# Editing a minibinder against a gammaproteobacterial acetyltransferase

The surface covered by this binder lay near the N-terminus of an acetyltransferase from Gammaproteobacteria. It was a mostly helical patch of aliphatic and aromatic side chains, with a few polar and positively charged residues among them. The binder had 65 residues and met the patch with an N-terminal loop and two helices.

Target sequence: MHNLKNYLRYLFVFFWNSFFCHFPSYTLRYILLKYVYRANLGRCTIHRGVRFFSPWKLHVGDGTNIQYGCFLDCRGGLIIGDNVDITLGVRILSQYHDIDSPNYETKSAIVSIENYSIIGSYALILPGVQVSEGTVIGAGSVVVSNTKKFSLYAGNPAVLKRSRAPLLSYIPYYKRPFH

Starting binder: HIDFKKEIAMAKKQLKKAQKELREKRKSGDASSEELMDYEIAIAILKIMIQFLTALQKYLKKENQ

In silico complex, binder last:
Amino acid sequence: MHNLKNYLRYLFVFFWNSFFCHFPSYTLRYILLKYVYRANLGRCTIHRGVRFFSPWKLHVGDGTNIQYGCFLDCRGGLIIGDNVDITLGVRILSQYHDIDSPNYETKSAIVSIENYSIIGSYALILPGVQVSEGTVIGAGSVVVSNTKKFSLYAGNPAVLKRSRAPLLSYIPYYKRPFH
Amino acid sequence: HIDFKKEIAMAKKQLKKAQKELREKRKSGDASSEELMDYEIAIAILKIMIQFLTALQKYLKKENQ
Repeated sequence: MHNLKNYLRYLFVFFWNSFFCHFPSYTLRYILLKYVYRANLGRCTIHRGVRFFSPWKLHVGDGTNIQYGCFLDCRGGLIIGDNVDITLGVRILSQYHDIDSPNYETKSAIVSIENYSIIGSYALILPGVQVSEGTVIGAGSVVVSNTKKFSLYAGNPAVLKRSRAPLLSYIPYYKRPFH
Repeated sequence: HIDFKKEIAMAKKQLKKAQKELREKRKSGDASSEELMDYEIAIAILKIMIQFLTALQKYLKKENQ
């Protein structure tokens, strides 16, 4: 009985992930995510091909940019702050199966990406990770643990590489035709 | 029995929010005609979703009687 409600939720998310995410208008994608899928969106840009699980558990702050082809698993909750740049093809996971559970138990763990973070192209963020304010994640990195503020992390697993000077201000938010 | 009353109410709430934002965008004059059309399309999709859920709720009530 409760499975019918989940079935309908899966069906609506299927329409997003297969069709609506490719609409060439930023405004149409934004309004649909905000009002049909009930994502909690500030003034942000979400580019074409960004796909989700459970987008009603998503929060995105002001000035944030989410680039082409990202996958955002919000089943465990996903909080993205202000002025974050999530670049091409990033994957963020918030749910996993417990390999030590005899019942293959599903576990969820919230992911947070704090203000002024830059997530390099094709990076993978694992469940439960807190990416602290001003963190830069190198392209292709696998982030398995929390990061320090204003620091560069890279690799698989991602490790601290150096510090980053604190930000004064910038706004990653941008629009391009047909993106 | 299955009840979509909360889902329909939430969708109607989202519809009212989207319609309010469209009115504000028209009043301000800052939005392009393309942006205004995008609001109209999204509102139409919300209305279709509400109609679908309402029809499904009515059908399910008949099946449980």

All structures and outcomes came from comparing computer predictions of the interface, and none was measured. Each variant was made from the best design so far, called the parent, and judged against it.

1. F4L, K17L and A42N together were strongly disfavored by the calculation. In the parent, binder F4 lay against target L4, K5 and L8, binder K17 against target Y35, and binder A42 against target I31. The variant could not be placed reliably. A polar asparagine beside an isoleucine may have been costly, as may the loss of the phenylalanine ring.

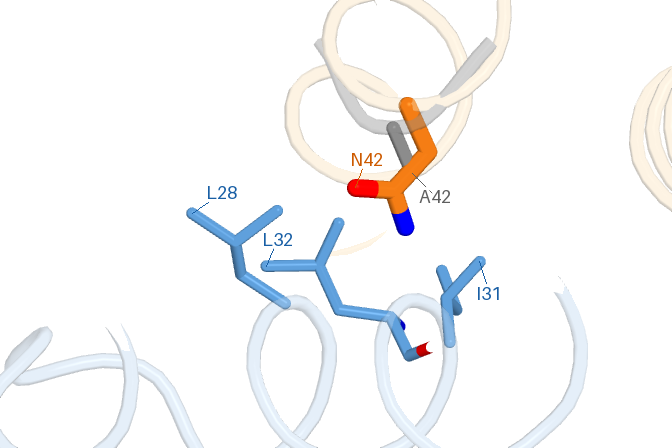
A42N, laid onto the parent's pose, with the old side chain in gray, the new one in orange and target L28, I31 and L32 in blue. Dashes in these pictures mark polar contacts in a single prediction; the text follows the consensus of the predictions, so the two can differ.

2. K17L with Y39F was predicted to weaken binding. The original side chains had touched target Y35 and I31, respectively. Both edits removed a polar group, but the new pose was too uncertain to show which loss mattered.

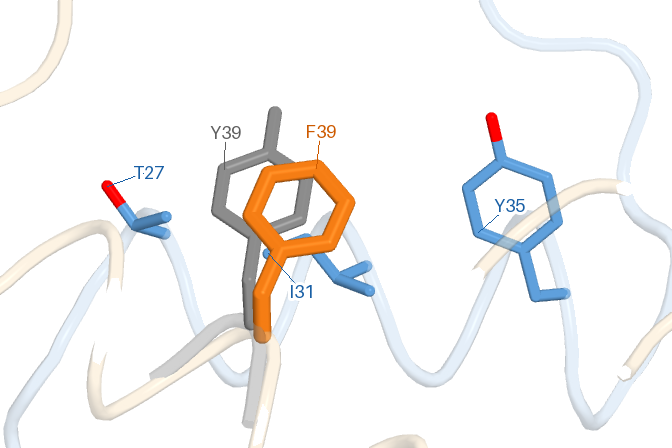
Y39F beside target T27, I31 and Y35.

3. The calculation disfavored the combination of E35T, D38E and I48A. Binder D38 had hydrogen-bonded to target S25 and rested against T27 and L28, while binder E35 only grazed the target and I48 made no lasting contact. No dependable pose emerged to explain the result.

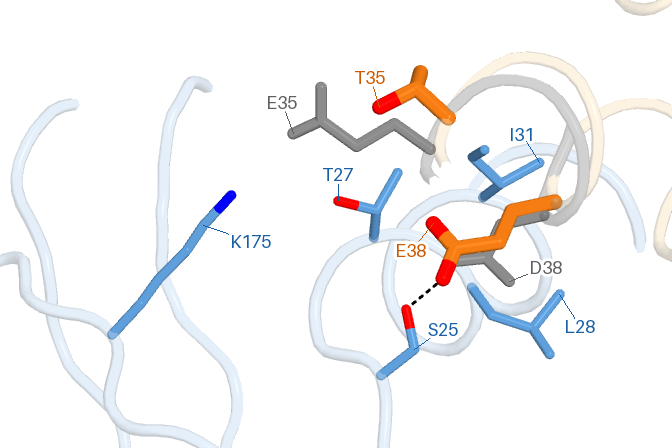
D38E and E35T with target S25, T27, L28, I31 and K175.

4. A18V with I45Y left predicted binding about the same. Binder V18 kept its contact with target Y35 and added I31. Binder Y45 reached beyond target L32 to F20 and V36, and hydrogen-bonded to Y37. Meanwhile, binder L46 lost target Y35 and binder F52 lost target L8, perhaps cancelling the gains. The parent was retained.

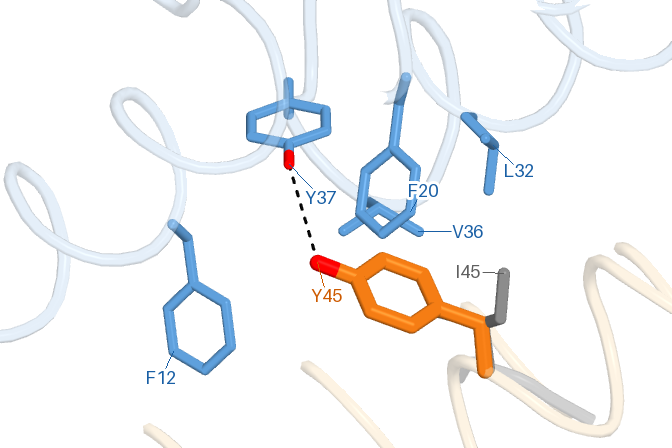
I45Y among target F12, F20, L32, V36 and Y37.

5. A18G and E35R were predicted to weaken binding sharply, and left the binder's placement uncertain. Binder A18 had sat against target Y35. Glycine removed that methyl group and may have loosened the first helix, although the charge reversal at binder position 35 could also have contributed.

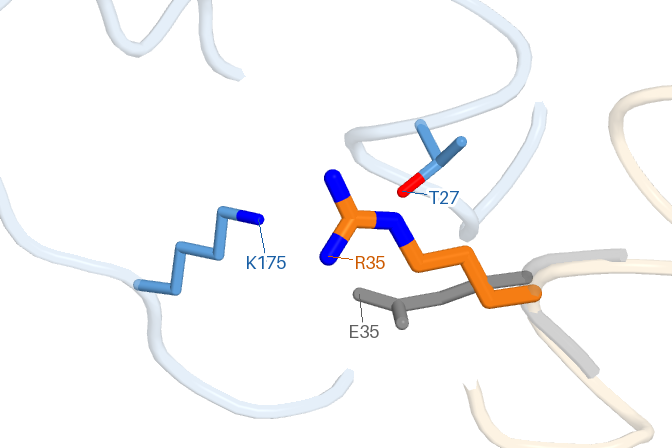
E35R near target T27 and K175.

6. Pairing F4Y with A18G was heavily disfavored, again without a reliable pose. Along with the glycine, this variant put a hydroxyl on the ring that had lain against target L4 and L8. Either change could have disturbed nonpolar packing.

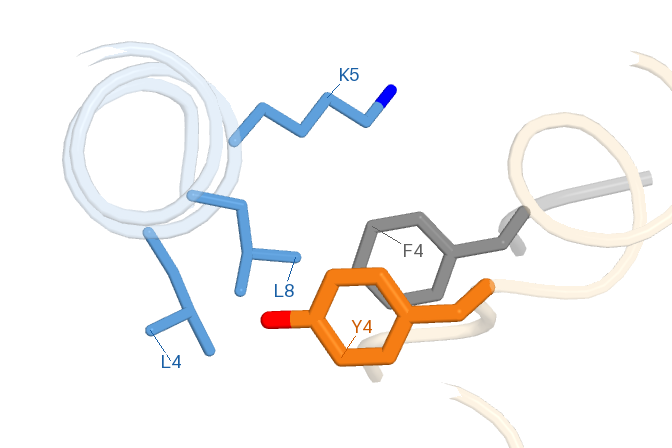
F4Y with target L4, K5 and L8.

7. For Q14I with Y39L, the prediction was much weaker binding. Binder Q14 had contacted target Y35 and R38, and binder Y39 had covered target I31. The edits took away an amide and an aromatic ring, but no trustworthy pose showed what followed.

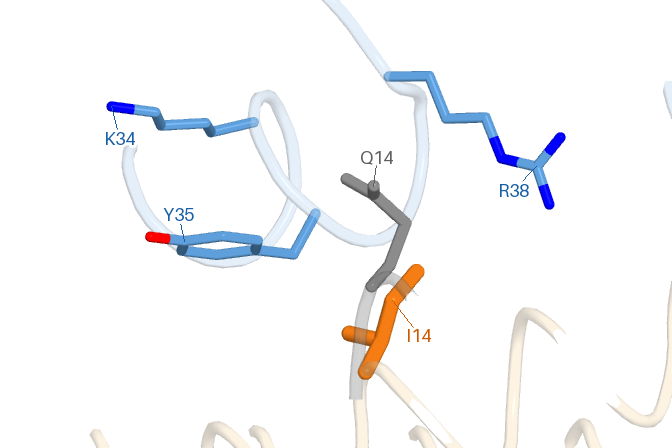
Q14I beside target K34, Y35 and R38.

8. D38E with A42V was favored by the calculation. The longer binder E38 kept the hydrogen bond to target S25 and the contact with L28, while giving up T27. Binder V42 touched target L32 as well as I31, suggesting that valine filled this nonpolar space better than alanine. Some contacts disappeared elsewhere, including the hydrogen bond from binder E21 to target Y35. Both edits entered the parent, with their separate effects unknown.

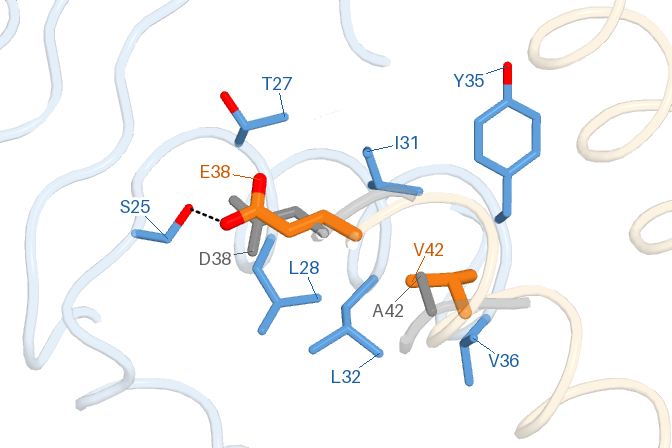
D38E and A42V with target S25, T27, L28, I31, L32, Y35 and V36.

9. D3E and L56W were predicted to weaken binding greatly. Binder position 3 kept its backbone hydrogen bond to target K5, and binder W56 settled against target L4 and L8, which the leucine had only brushed. These contacts did not explain the decline.

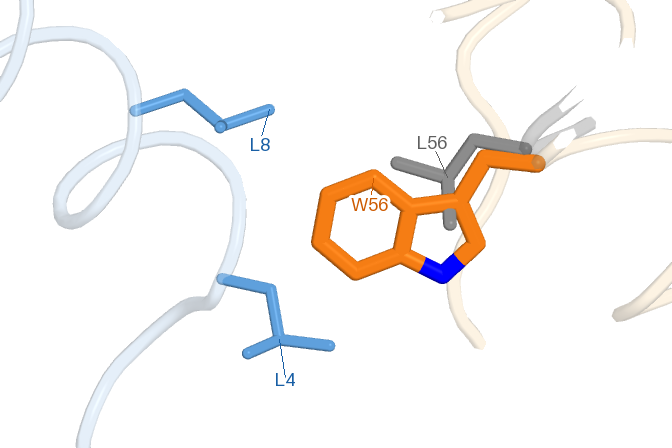
L56W next to target L4 and L8.

10. E34Q alone was predicted to strengthen binding, and was carried forward. Neither side chain held a steady contact from this site on the binder's second helix. The benefit of replacing the acid with a neutral amide was therefore presumably indirect.

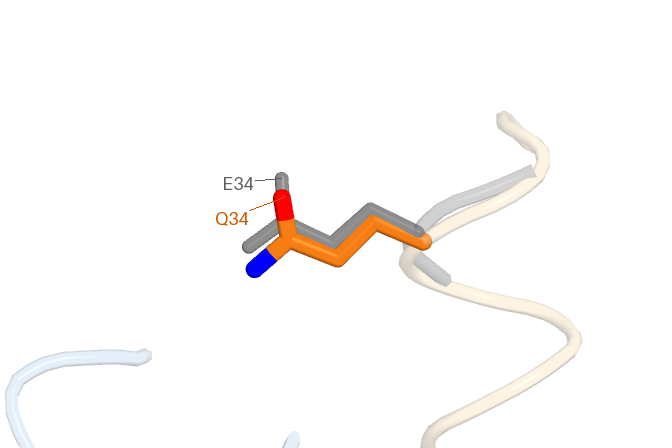
E34Q, with no target residue close enough to be drawn.

11. F4Y with E35D was strongly disfavored. Binder D35 gained a hydrogen bond to target T27, but binder Y4 lost target L4 and L8, keeping only K5. The backbone hydrogen bond from binder D3 to target K5 also vanished. Plausibly, the hydroxyl suited the target's leucines poorly and shifted the binder's loop.

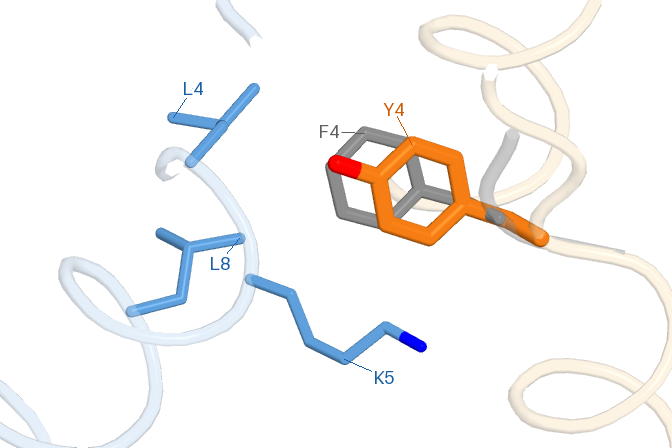
F4Y alongside target L4, K5 and L8.

12. E38V plus L56M brought a large predicted loss of binding. Binder V38 lay against target T27, L28 and I31, but its side chain could not hydrogen-bond to S25. Binder M56 only skimmed target L4. Target K5 also lost its hydrogen bond to binder D3, its packing with F4 and its salt bridge with E7, so trouble at either end of the interface was possible.

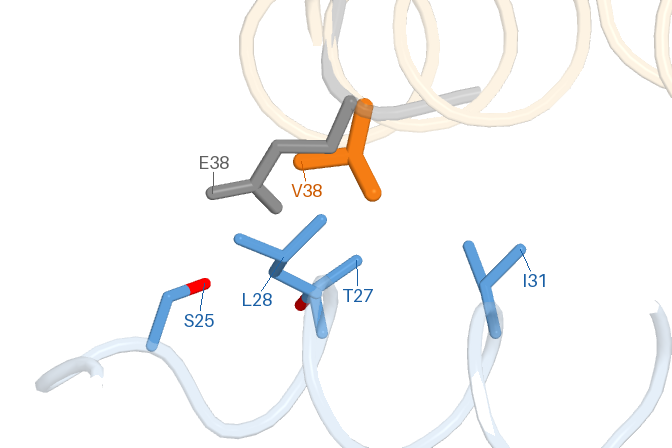
E38V with target S25, T27, L28 and I31.

13. On its own, Y39I was heavily disfavored by the calculation. The tyrosine had rested on target I31, and without it the binder had no reliable placement. Hydrophobicity alone was apparently insufficient here: the ring's shape, its hydroxyl or both may have mattered.

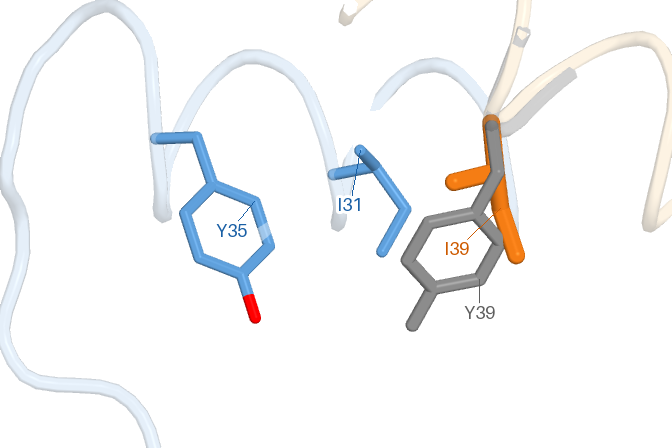
Y39I near target I31 and Y35.

14. Combining E38V and I45M was predicted to weaken binding severely. Binder I45 had only lightly touched target L32 and V36, whereas binder E38 had hydrogen-bonded to target S25. Losing that bond was again a possible cause, but the new pose was too uncertain to tell.

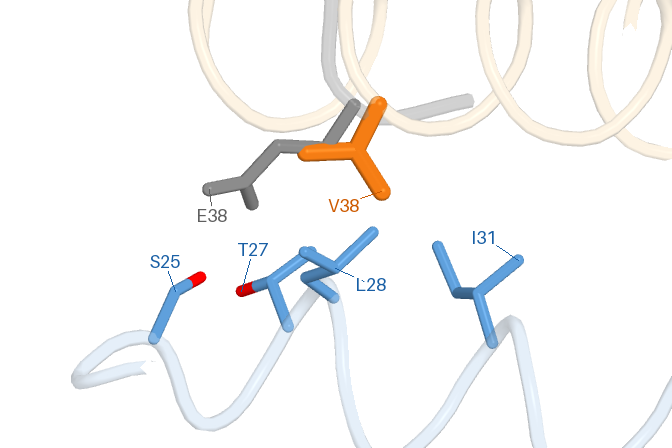
E38V shown among target S25, T27, L28 and I31.

15. The calculation favored I2L with E35T, and both joined the parent. In the binder's loop, L2 lay against target L4 and K5, where isoleucine had met M1 and K5. Binder T35 made lighter contact with target T27 than the glutamate had, and binder I45 gained packing against target V36. A better-seated loop was one possible explanation, though neither edit was tested alone.

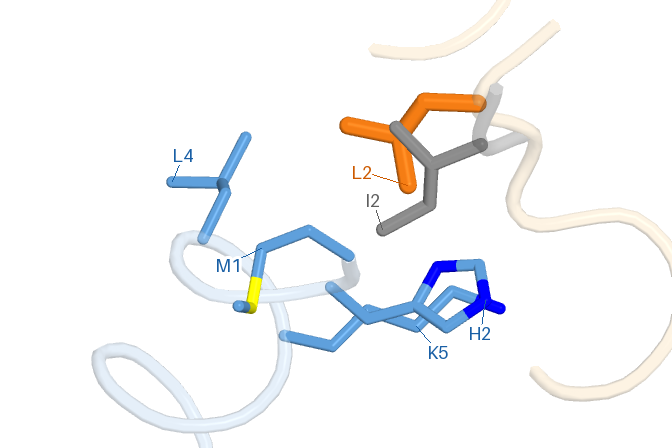
I2L beside target M1, H2, L4 and K5.

16. Together, K17S, Q34P and I45T were strongly disfavored. Binder S17 still touched target Y35, but binder P34 lost a faint contact with target S25, and binder T45 scarcely reached target V36. Proline may have strained the second helix, and threonine offered less nonpolar surface than isoleucine.

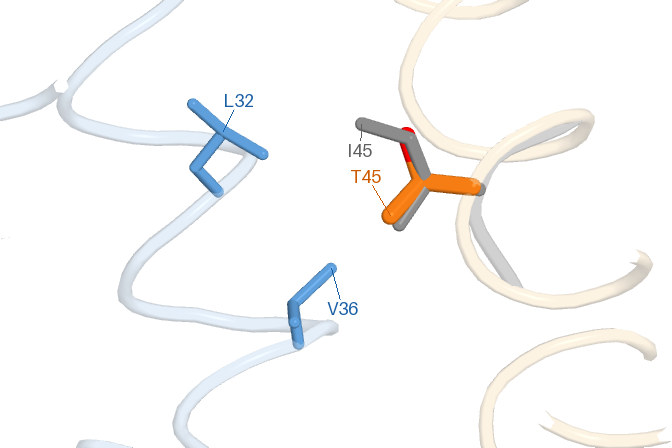
I45T near target L32 and V36.

17. Q34L, Y39Q and L46M were predicted to make binding far weaker. Binder L34 had no lasting contact, and binder Q39 still met target I31, though without a ring. Binder M46 kept target Y35, but both it and binder I45 lost target V36. Binder E21 gained a hydrogen bond to target Y35, while binder Q14 lost one to that residue's backbone. Poorer nonpolar packing was a plausible cause.

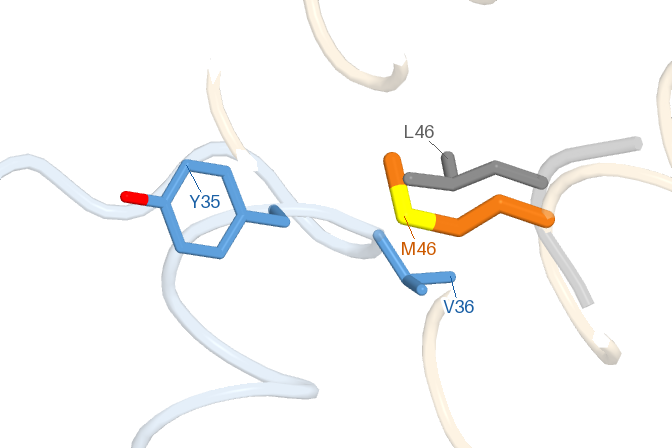
L46M with target Y35 and V36.

18. K17L, E21D and I41F were predicted to strengthen binding, and all were kept. Binder L17 stayed against target Y35, while binder D21 both touched and hydrogen-bonded to that tyrosine, which the glutamate had only grazed. Binder F41 reached target L28, where the parent's isoleucine had no steady contact. These gains may have outweighed the lost contact between binder M49 and target V36. K17L had also appeared in disfavored variants, so its own contribution remained unclear.

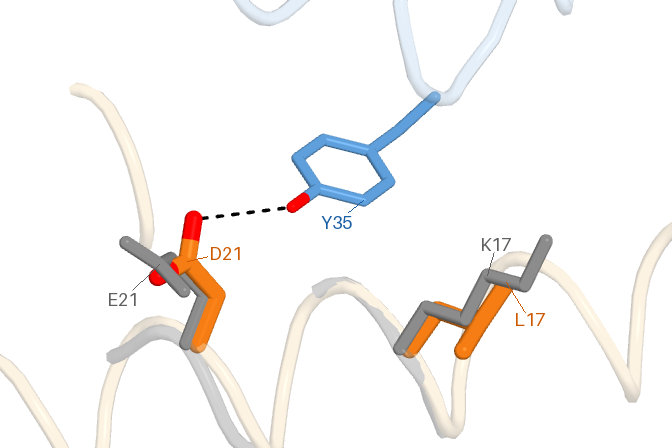
K17L and E21D around target Y35.

Variant 18 was the best design overall, and the calculation favored it over the start by a wide margin. It carried I2L, K17L, E21D, E34Q, E35T, D38E, I41F and A42V.

Final binder: HLDFKKEIAMAKKQLKLAQKDLREKRKSGDASSQTLMEYEFVIAILKIMIQFLTALQKYLKKENQ

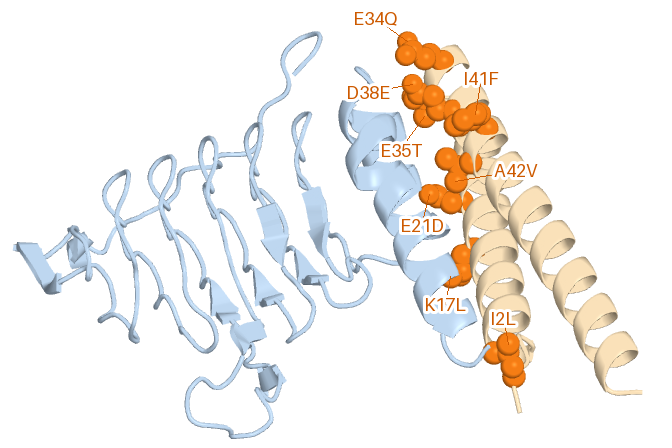
The final complex, with the target in pale blue, the binder in pale orange and side chains that differ from the start as orange spheres.

Against this target, the predictions favored a largely nonpolar face on the binder's second helix. Aromatic F41 and Y39 covered target L28 and I31, compact V42 met target I31 and L32, and aliphatic I45 and L46 shared target V36. Binder M49 and F52 extended that face to target F12 and L8. At its other end, the preferred design had an acid at binder position 38 to hydrogen-bond with target S25, and glutamine rather than glutamate at 34.

On the first helix, the favored arrangement surrounded target Y35 with nonpolar L17 and A18 and hydrogen-bonding Q14 and D21. Near the binder's N-terminus, hydrophobic L2 and F4 covered target M1, L4 and L8, while binder D3 and E7 held target K5 through a backbone hydrogen bond and a salt bridge.

The clearest edit to avoid was Y39I, and every other variant that replaced this tyrosine was also disfavored. Combined edits gave less certain warnings against replacing binder F4, or placing glycine at binder position 18, proline at 34 or valine at 38. Added contact was no guarantee either: the variants carrying binder Y45 or W56 reached more of the target at those sites without a predicted gain in binding.